The binder covers a patch of holo-[acyl-carrier-protein] synthase, from an unclassified member of the Elusimicrobiota, where a helical surface lies beside a strand. The helices display leucines and small residues with charged side chains around them, while the strand is largely polar and carries glutamates.

The target sequence is: MRYRQAAQPGQERDGALMPSKPRKQPPAVAGLGVDLAEVARIKRLAAKPAFLKRVFTLGELAYAGKSKNRFERLAARFAVKEAVIKALDETSLPLNAIEVENTESGRPRVGVRGRPGLQLMVSISHTATYAVAAVIAFKA

The starting design, a helical minibinder of 64 residues, is: MTEEEFRERLREIAEKLAPRYGEEIAAKVRRRVLEAGIRSPNMRRALVDWLEGSEEAVRYVASL

Modelled complex:
């Protein structure tokens, strides 16, 4: 905490003695969501094509299908989607409208179809048995 | 994978699928993948690899 923001710059306001104004400020947090998904449950549900179609995008299925850890990967994506819904408080949002991917470095990213300006941060951890995801949504 | 590379790889995949599954299924798989609107280079690569390596992937996409 900066305290009472000791680092504010400054000429543009009354505070000529204030520190330099930051060039960029982070957006405010609008919500937080956390979800835990059991890998075995996802494996059972994934035996049904209708579940896969309703929950996952084609890209997510492709990414998981290339791995011996397929169901761990699917459980992680499921946990992210549920965490997104909680962070946004949007229980009607279709799960397959939420898309999780990994960057070249392996870092997860998440977005929602039709909402390119929505800023979300995500973190994932998992074992062979469970995946957990945390999502922060930011104000526009 | 760029969009141009992706389209070329999907054309190649459809050519490989046609002898096994017929022209209709091969065209359907290609069409449905393009209709999914995948923009991520990493997801495009994963999808190409999945379709090339898995009969189940072909059947799943054809069933959409």

All structures and shifts in binding described here are computed, and none has been checked by experiment. Each variant is made from the current lead, meaning the best design so far, and mutations are always in the binder.

At the start, the binder's third helix lays Met43, Ala46, Leu47 and Trp50 across the target stretch from Leu58 to Gly65. Tyr60, on its fourth helix, meets target Leu52, Leu58 and Leu61, while binder Ser40 and Asn42 form hydrogen bonds to the strand.

The first variant, Y60F, is predicted to be damaging. Binder Tyr60 rests its ring on the target leucines and hydrogen-bonds to the backbone of target Lys53. Phenylalanine keeps the ring but lacks the hydroxyl, and the variant cannot be placed reliably on the target. The hydroxyl may therefore help to position this end of the binder.

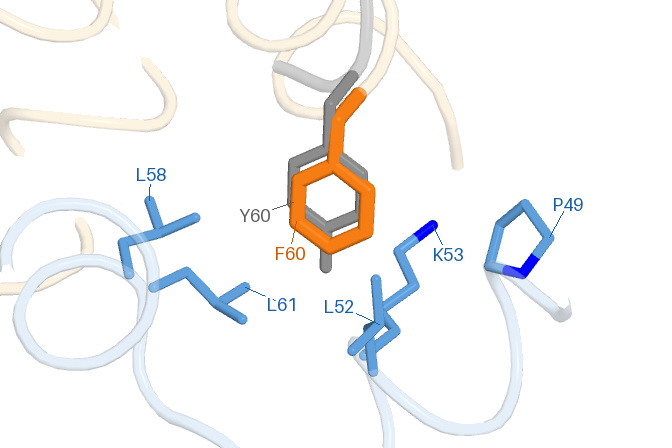
Y60F, with the old side chain in gray, the new one in orange, and target Pro49, Leu52, Lys53, Leu58 and Leu61 in blue. The close-ups each come from a single predicted structure, whose polar contacts are dashed; the discussion ignores those that don't recur across predictions.

With Y60R and L64F together, the modelled interaction gets weaker. Arginine puts a flexible, charged group where the tyrosine ring meets the target leucines, and phenylalanine enlarges the binder's terminal residue, which lies against target Lys53. No dependable binding arrangement emerges. A charge among leucines is a plausible cause, but the mutations are not separated here.

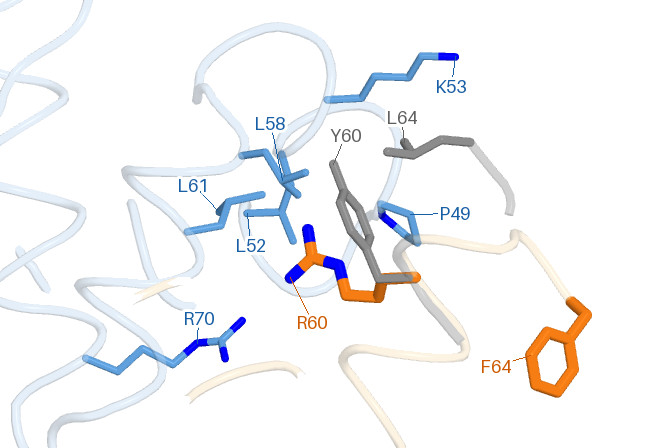
Y60R and L64F, overlaid on the earlier design's pose, near target Leu52, Lys53, Leu58, Leu61 and Arg70.

Pairing I38V with E52L is predicted to be advantageous. Binder Ile38, in a loop, only grazes target Gly59, and the shorter valine makes no lasting contact. Binder position 52, in the third helix, has no regular partner on the target as either glutamate or leucine. The contacts do not explain the gain, and both mutations pass into the current lead.

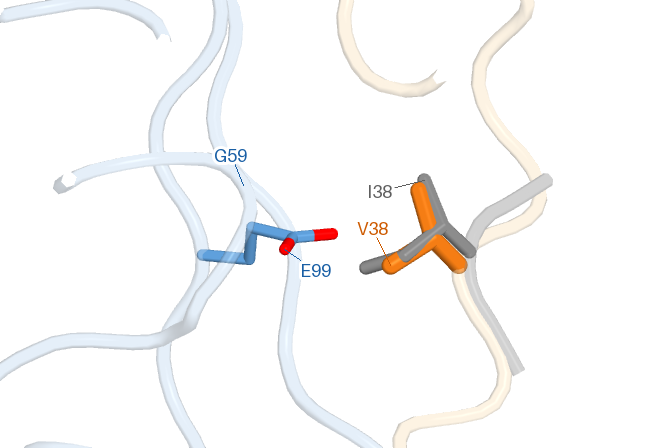
I38V, shown with target Gly59 and Glu99.

A46Y combined with L64F makes the modelled interaction weaker. Binder Ala46 sits against target Ala62, and tyrosine keeps that contact while also reaching target Tyr63. Binder Phe64 lies on target Lys53, as the leucine does. An aromatic ring may be too bulky where two helices approach closely, although either mutation could be responsible. Touching more of the target does not guarantee a better fit.

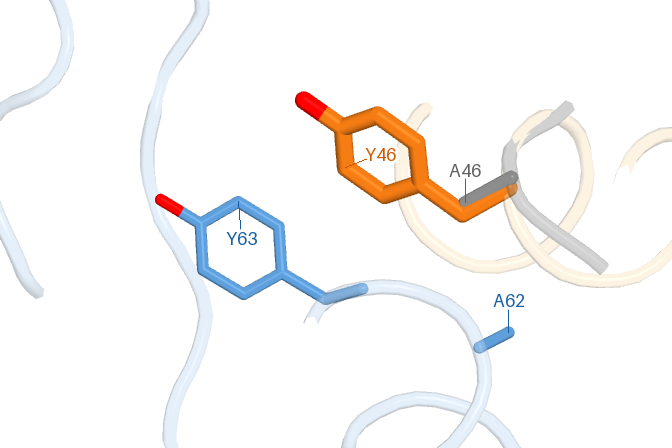
A46Y beside target Ala62 and Tyr63.

L47Q is predicted to be severely damaging. Binder Leu47 covers target Leu58 and Ala62 in the middle of the helical patch, and with glutamine there the binder has no well-defined placement. The two side chains are of similar size, so polarity is the likely problem: burying an amide costs it hydrogen bonds to water that these nonpolar side chains cannot replace.

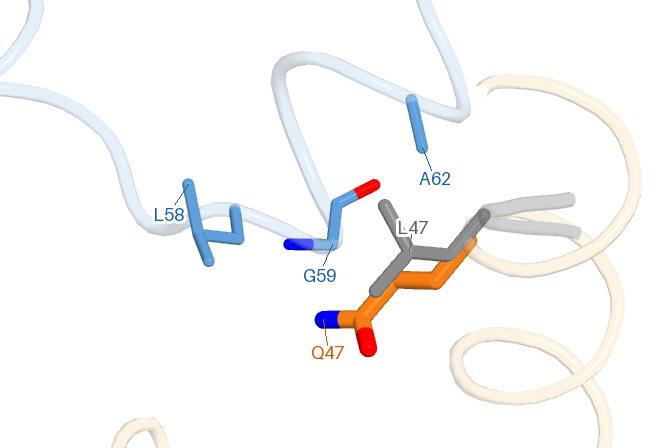
L47Q facing target Leu58, Gly59 and Ala62.

The modelled interaction gets much weaker with W50L. The broad indole of binder Trp50 spans target Leu61, Ala62 and Gly65, whereas the leucine variant finds no convincing position on the target. Alanine and glycine leave a shallow surface that a flat ring can cover well. Leucine is hydrophobic too, but probably lacks the reach and shape for the job.

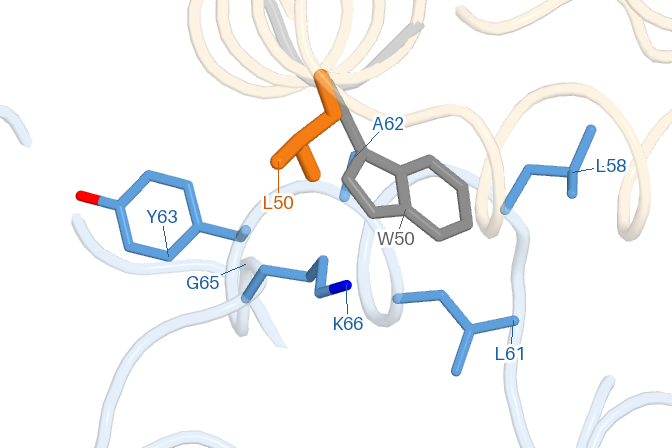
W50L, superimposed on the earlier design's pose, with target residues including Leu61, Ala62 and Gly65.

A variant carrying N42R and S54W is predicted to be highly damaging. In the current lead, binder Asn42 hydrogen-bonds to the backbone of target Asn102, and binder Ser54, in a loop, touches target Lys66. With much larger residues at both sites, the model gives no trustworthy complex. Disrupted hydrogen bonding or crowding at the loop could each contribute.

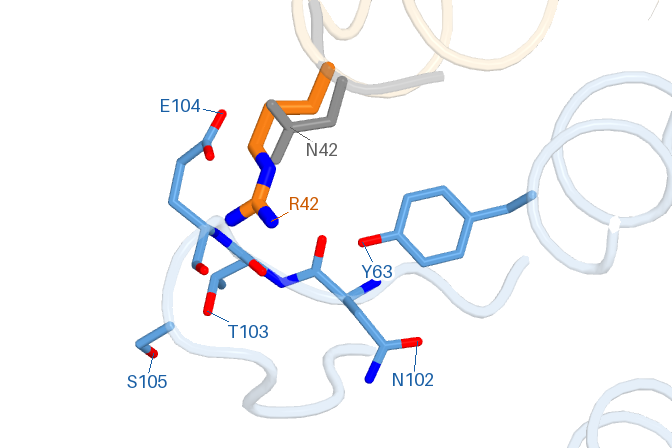
N42R, placed on the earlier design's pose, near target Tyr63, Asn102, Thr103 and Glu104.

S54Q on its own leaves the modelled interaction weaker. Glutamine lies against target Lys66 just as serine does, so the contacts offer no clear cause. One possibility is that a small residue suits this binder loop, and a longer one gives up more freedom without gaining a partner.

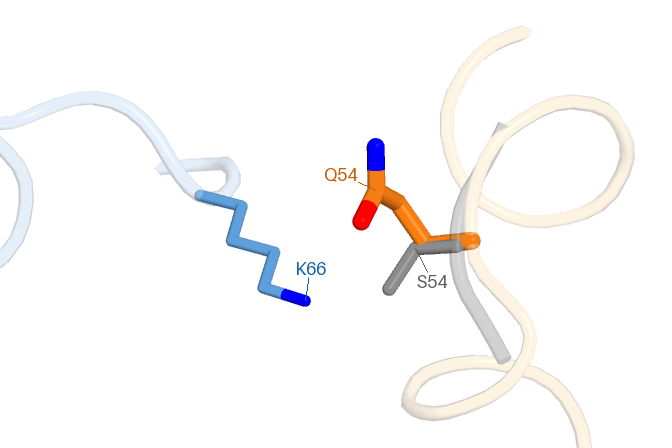
S54Q next to target Lys66.

R45K is predicted to be damaging. Binder Arg45 brushes target Glu104, while lysine holds no consistent contact. Elsewhere, the salt bridge from binder Glu56 to target Arg70 disappears. Since the positive charge is preserved, arginine's longer reach and broader charged group may be what matters, though the distant loss may also play a part.

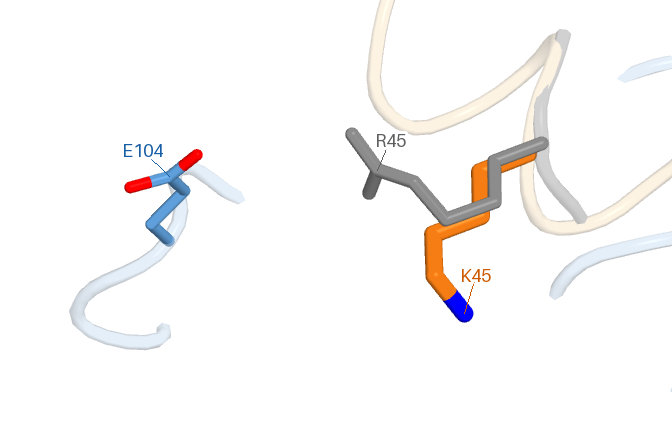
R45K and target Glu104.

With I13V, the modelled interaction gets stronger. This position is in the binder's first helix, and neither isoleucine nor valine engages the target there. Removing a methyl group might adjust the binder's own packing, but the interface contacts give no explanation. Val13 joins Val38 and Leu52 in the current lead.

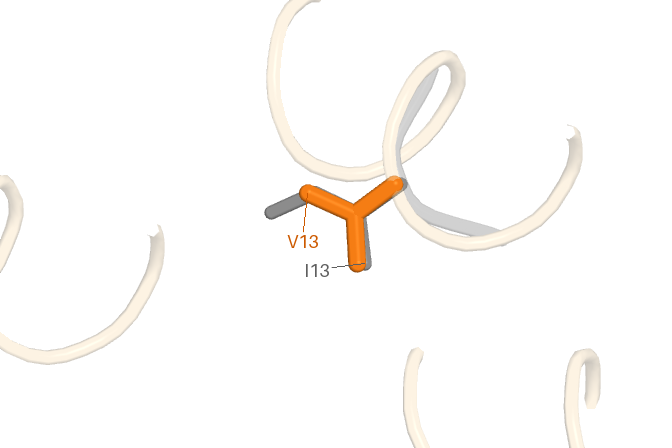
I13V, with no target residue near enough to be drawn.

N42Y makes the modelled interaction far weaker. Tyrosine leans on target Tyr63 and Asn102, but gives up the hydrogen bond that binder Asn42 makes to the Asn102 backbone. Backbone groups have little freedom to move toward a partner, so a short amide at the proper distance seems to be worth more here than a ring's extra surface. That reading also fits the earlier variant containing N42R.

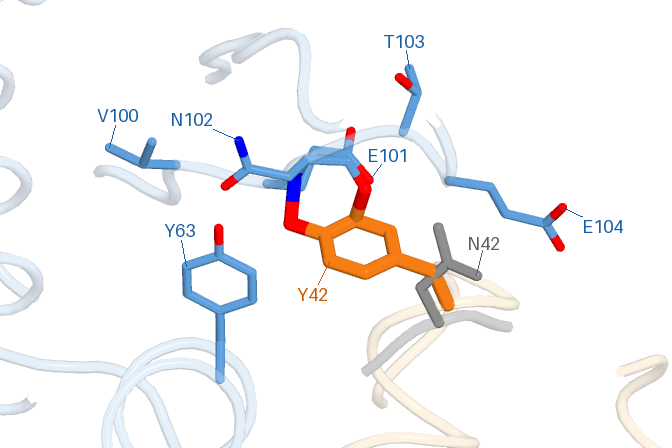
N42Y with target Tyr63 and the stretch from Val100 to Glu104.

A46S is predicted to be advantageous. Serine sits on target Ala62 as alanine does, adding a hydroxyl with little extra bulk. No new hydrogen bond to the target appears, so the source of the gain is unclear, though a small polar group may suit the surroundings. The current lead takes on Ser46.

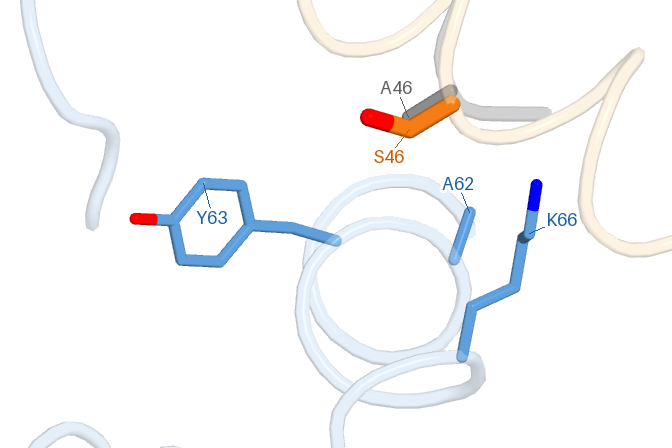
A46S among target Ala62, Tyr63 and Lys66.

When E56F and Y60F are made together, the modelled interaction gets weaker. Binder position 56, in the fourth helix, trades its salt bridge with target Arg70 for nonpolar contact with target Leu52. Binder Phe60 stays on the leucine patch and also touches target Pro49 and Lys53, but has no hydrogen bond to the Lys53 backbone. The added packing apparently fails to repay the lost polar interactions. Y60F is already predicted to be damaging alone in the starting design, so the share due to E56F is unknown.

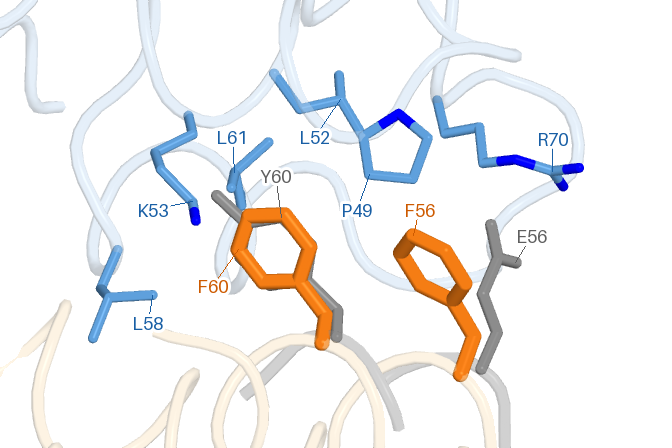
E56F and Y60F with target Pro49, Leu52, Lys53, Leu58, Leu61 and Arg70.

S46R is predicted to be very damaging. Arginine gives up the serine's contact with target Ala62 and lies against target Tyr63 instead. Considered alongside the alanine, serine and tyrosine seen at binder position 46, this suggests a size limit, with a small residue letting the helices sit close together.

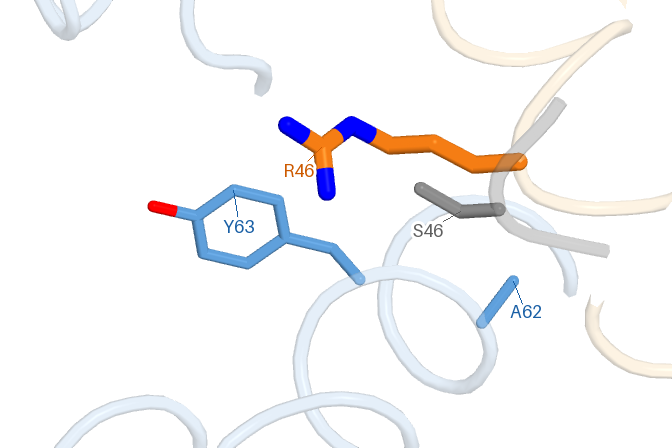
S46R alongside target Ala62 and Tyr63.

V38I together with L47M makes the modelled interaction stronger. Binder position 38 returns to its original isoleucine, which now rests on target Gly59, where valine has no lasting contact. Binder Met47 covers target Leu58 and Ala62 as leucine does, and its unbranched, nonpolar chain may adapt more easily to them. Either mutation or both could supply the gain, and both enter the current lead.

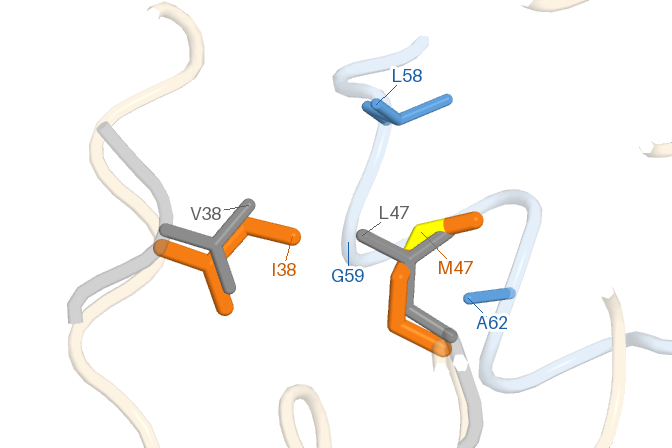
V38I and L47M around target Leu58, Gly59 and Ala62.

The combination of M47K and S54W is predicted to be severely damaging. Lysine brings a charge to the site where binder Met47 covers target Leu58 and Ala62, and tryptophan replaces the small serine beside target Lys66. How this variant would sit on the target is unresolved. Burying a charge would echo the apparent problem with L47Q, but S54W also occurs in another strongly disfavored pair and cannot be ruled out.

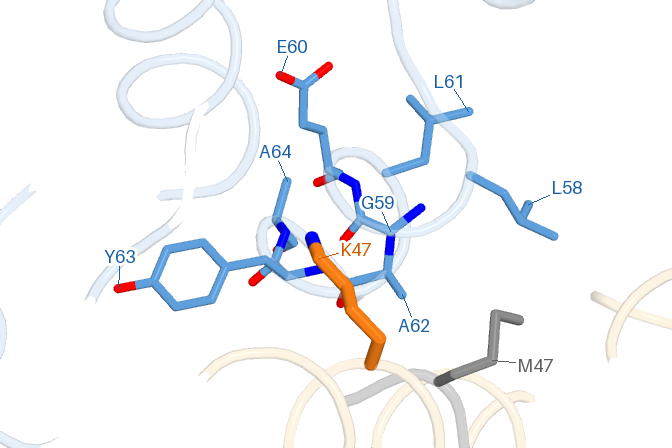
M47K, overlaid on the earlier design's pose, against the target stretch from Leu58 to Ala64.

With I38Q and G53K, the modelled interaction gets much weaker. Binder Gln38 loses the isoleucine's contact with target Gly59, while binder Lys53, like the glycine it replaces in the third helix, only skims target Lys66. Hydrogen bonds along the strand also rearrange. Binder Ser40 switches from target Glu101 to Glu99, and binder Asn42 leaves the backbone of target Asn102 and Thr103 for Glu101. This slippage may account for the loss, though it cannot be assigned to either mutation.

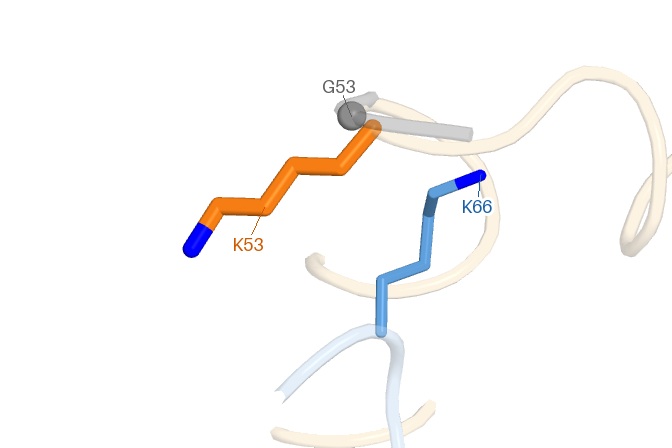
G53K near target Lys66.

The best design overall carries I13V, A46S, L47M and E52L, with position 38 back at isoleucine. Its modelled interaction is much stronger than that of the starting design, and its interface is predicted with confidence.

Its sequence is: MTEEEFRERLREVAEKLAPRYGEEIAAKVRRRVLEAGIRSPNMRRSMVDWLLGSEEAVRYVASL

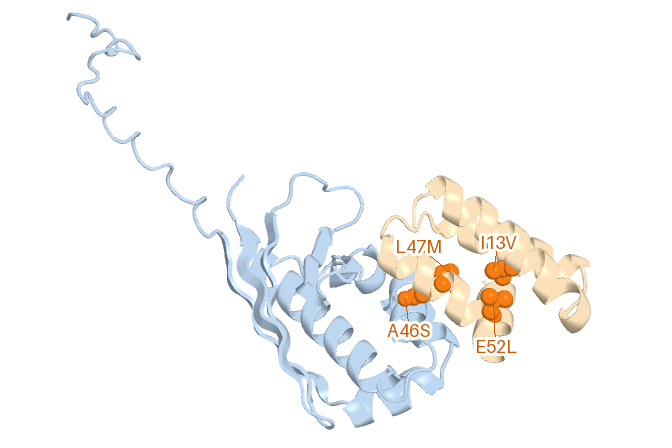
The whole final complex, with the target in pale blue, the binder in pale orange and the side chains that differ from the start as orange spheres.

The predictions favor a binder that covers the target's helical patch with nonpolar side chains of matching shape. That means methionine or leucine at binder position 47 over target Leu58 and Ala62, tryptophan at 50 across target Leu61, Ala62 and Gly65, and tyrosine at 60 on the leucine cluster. Tyrosine is preferred to phenylalanine, even though its hydrogen bond to target Lys53 is absent from the final model. Binder Ala36, Ile38, Met43, Val61 and Leu64 complete the packing. Binder Val13 and Leu52 accompany predicted gains without steadily touching the target.

Along the strand and the loop after it, the predictions favor well-placed polar groups: binder Ser40 bonding to target Glu101, binder Asn42 to the backbone of target Asn102 and Thr103, and binder Arg45 forming a salt bridge with target Glu104. Binder positions 46 and 54 fare best when small, with serine at both. The changes to avoid in the binder, on these predictions, are polar or charged residues at 47, a smaller aliphatic residue at 50, lysine at 45, and long or bulky side chains at 42, 46 and 54.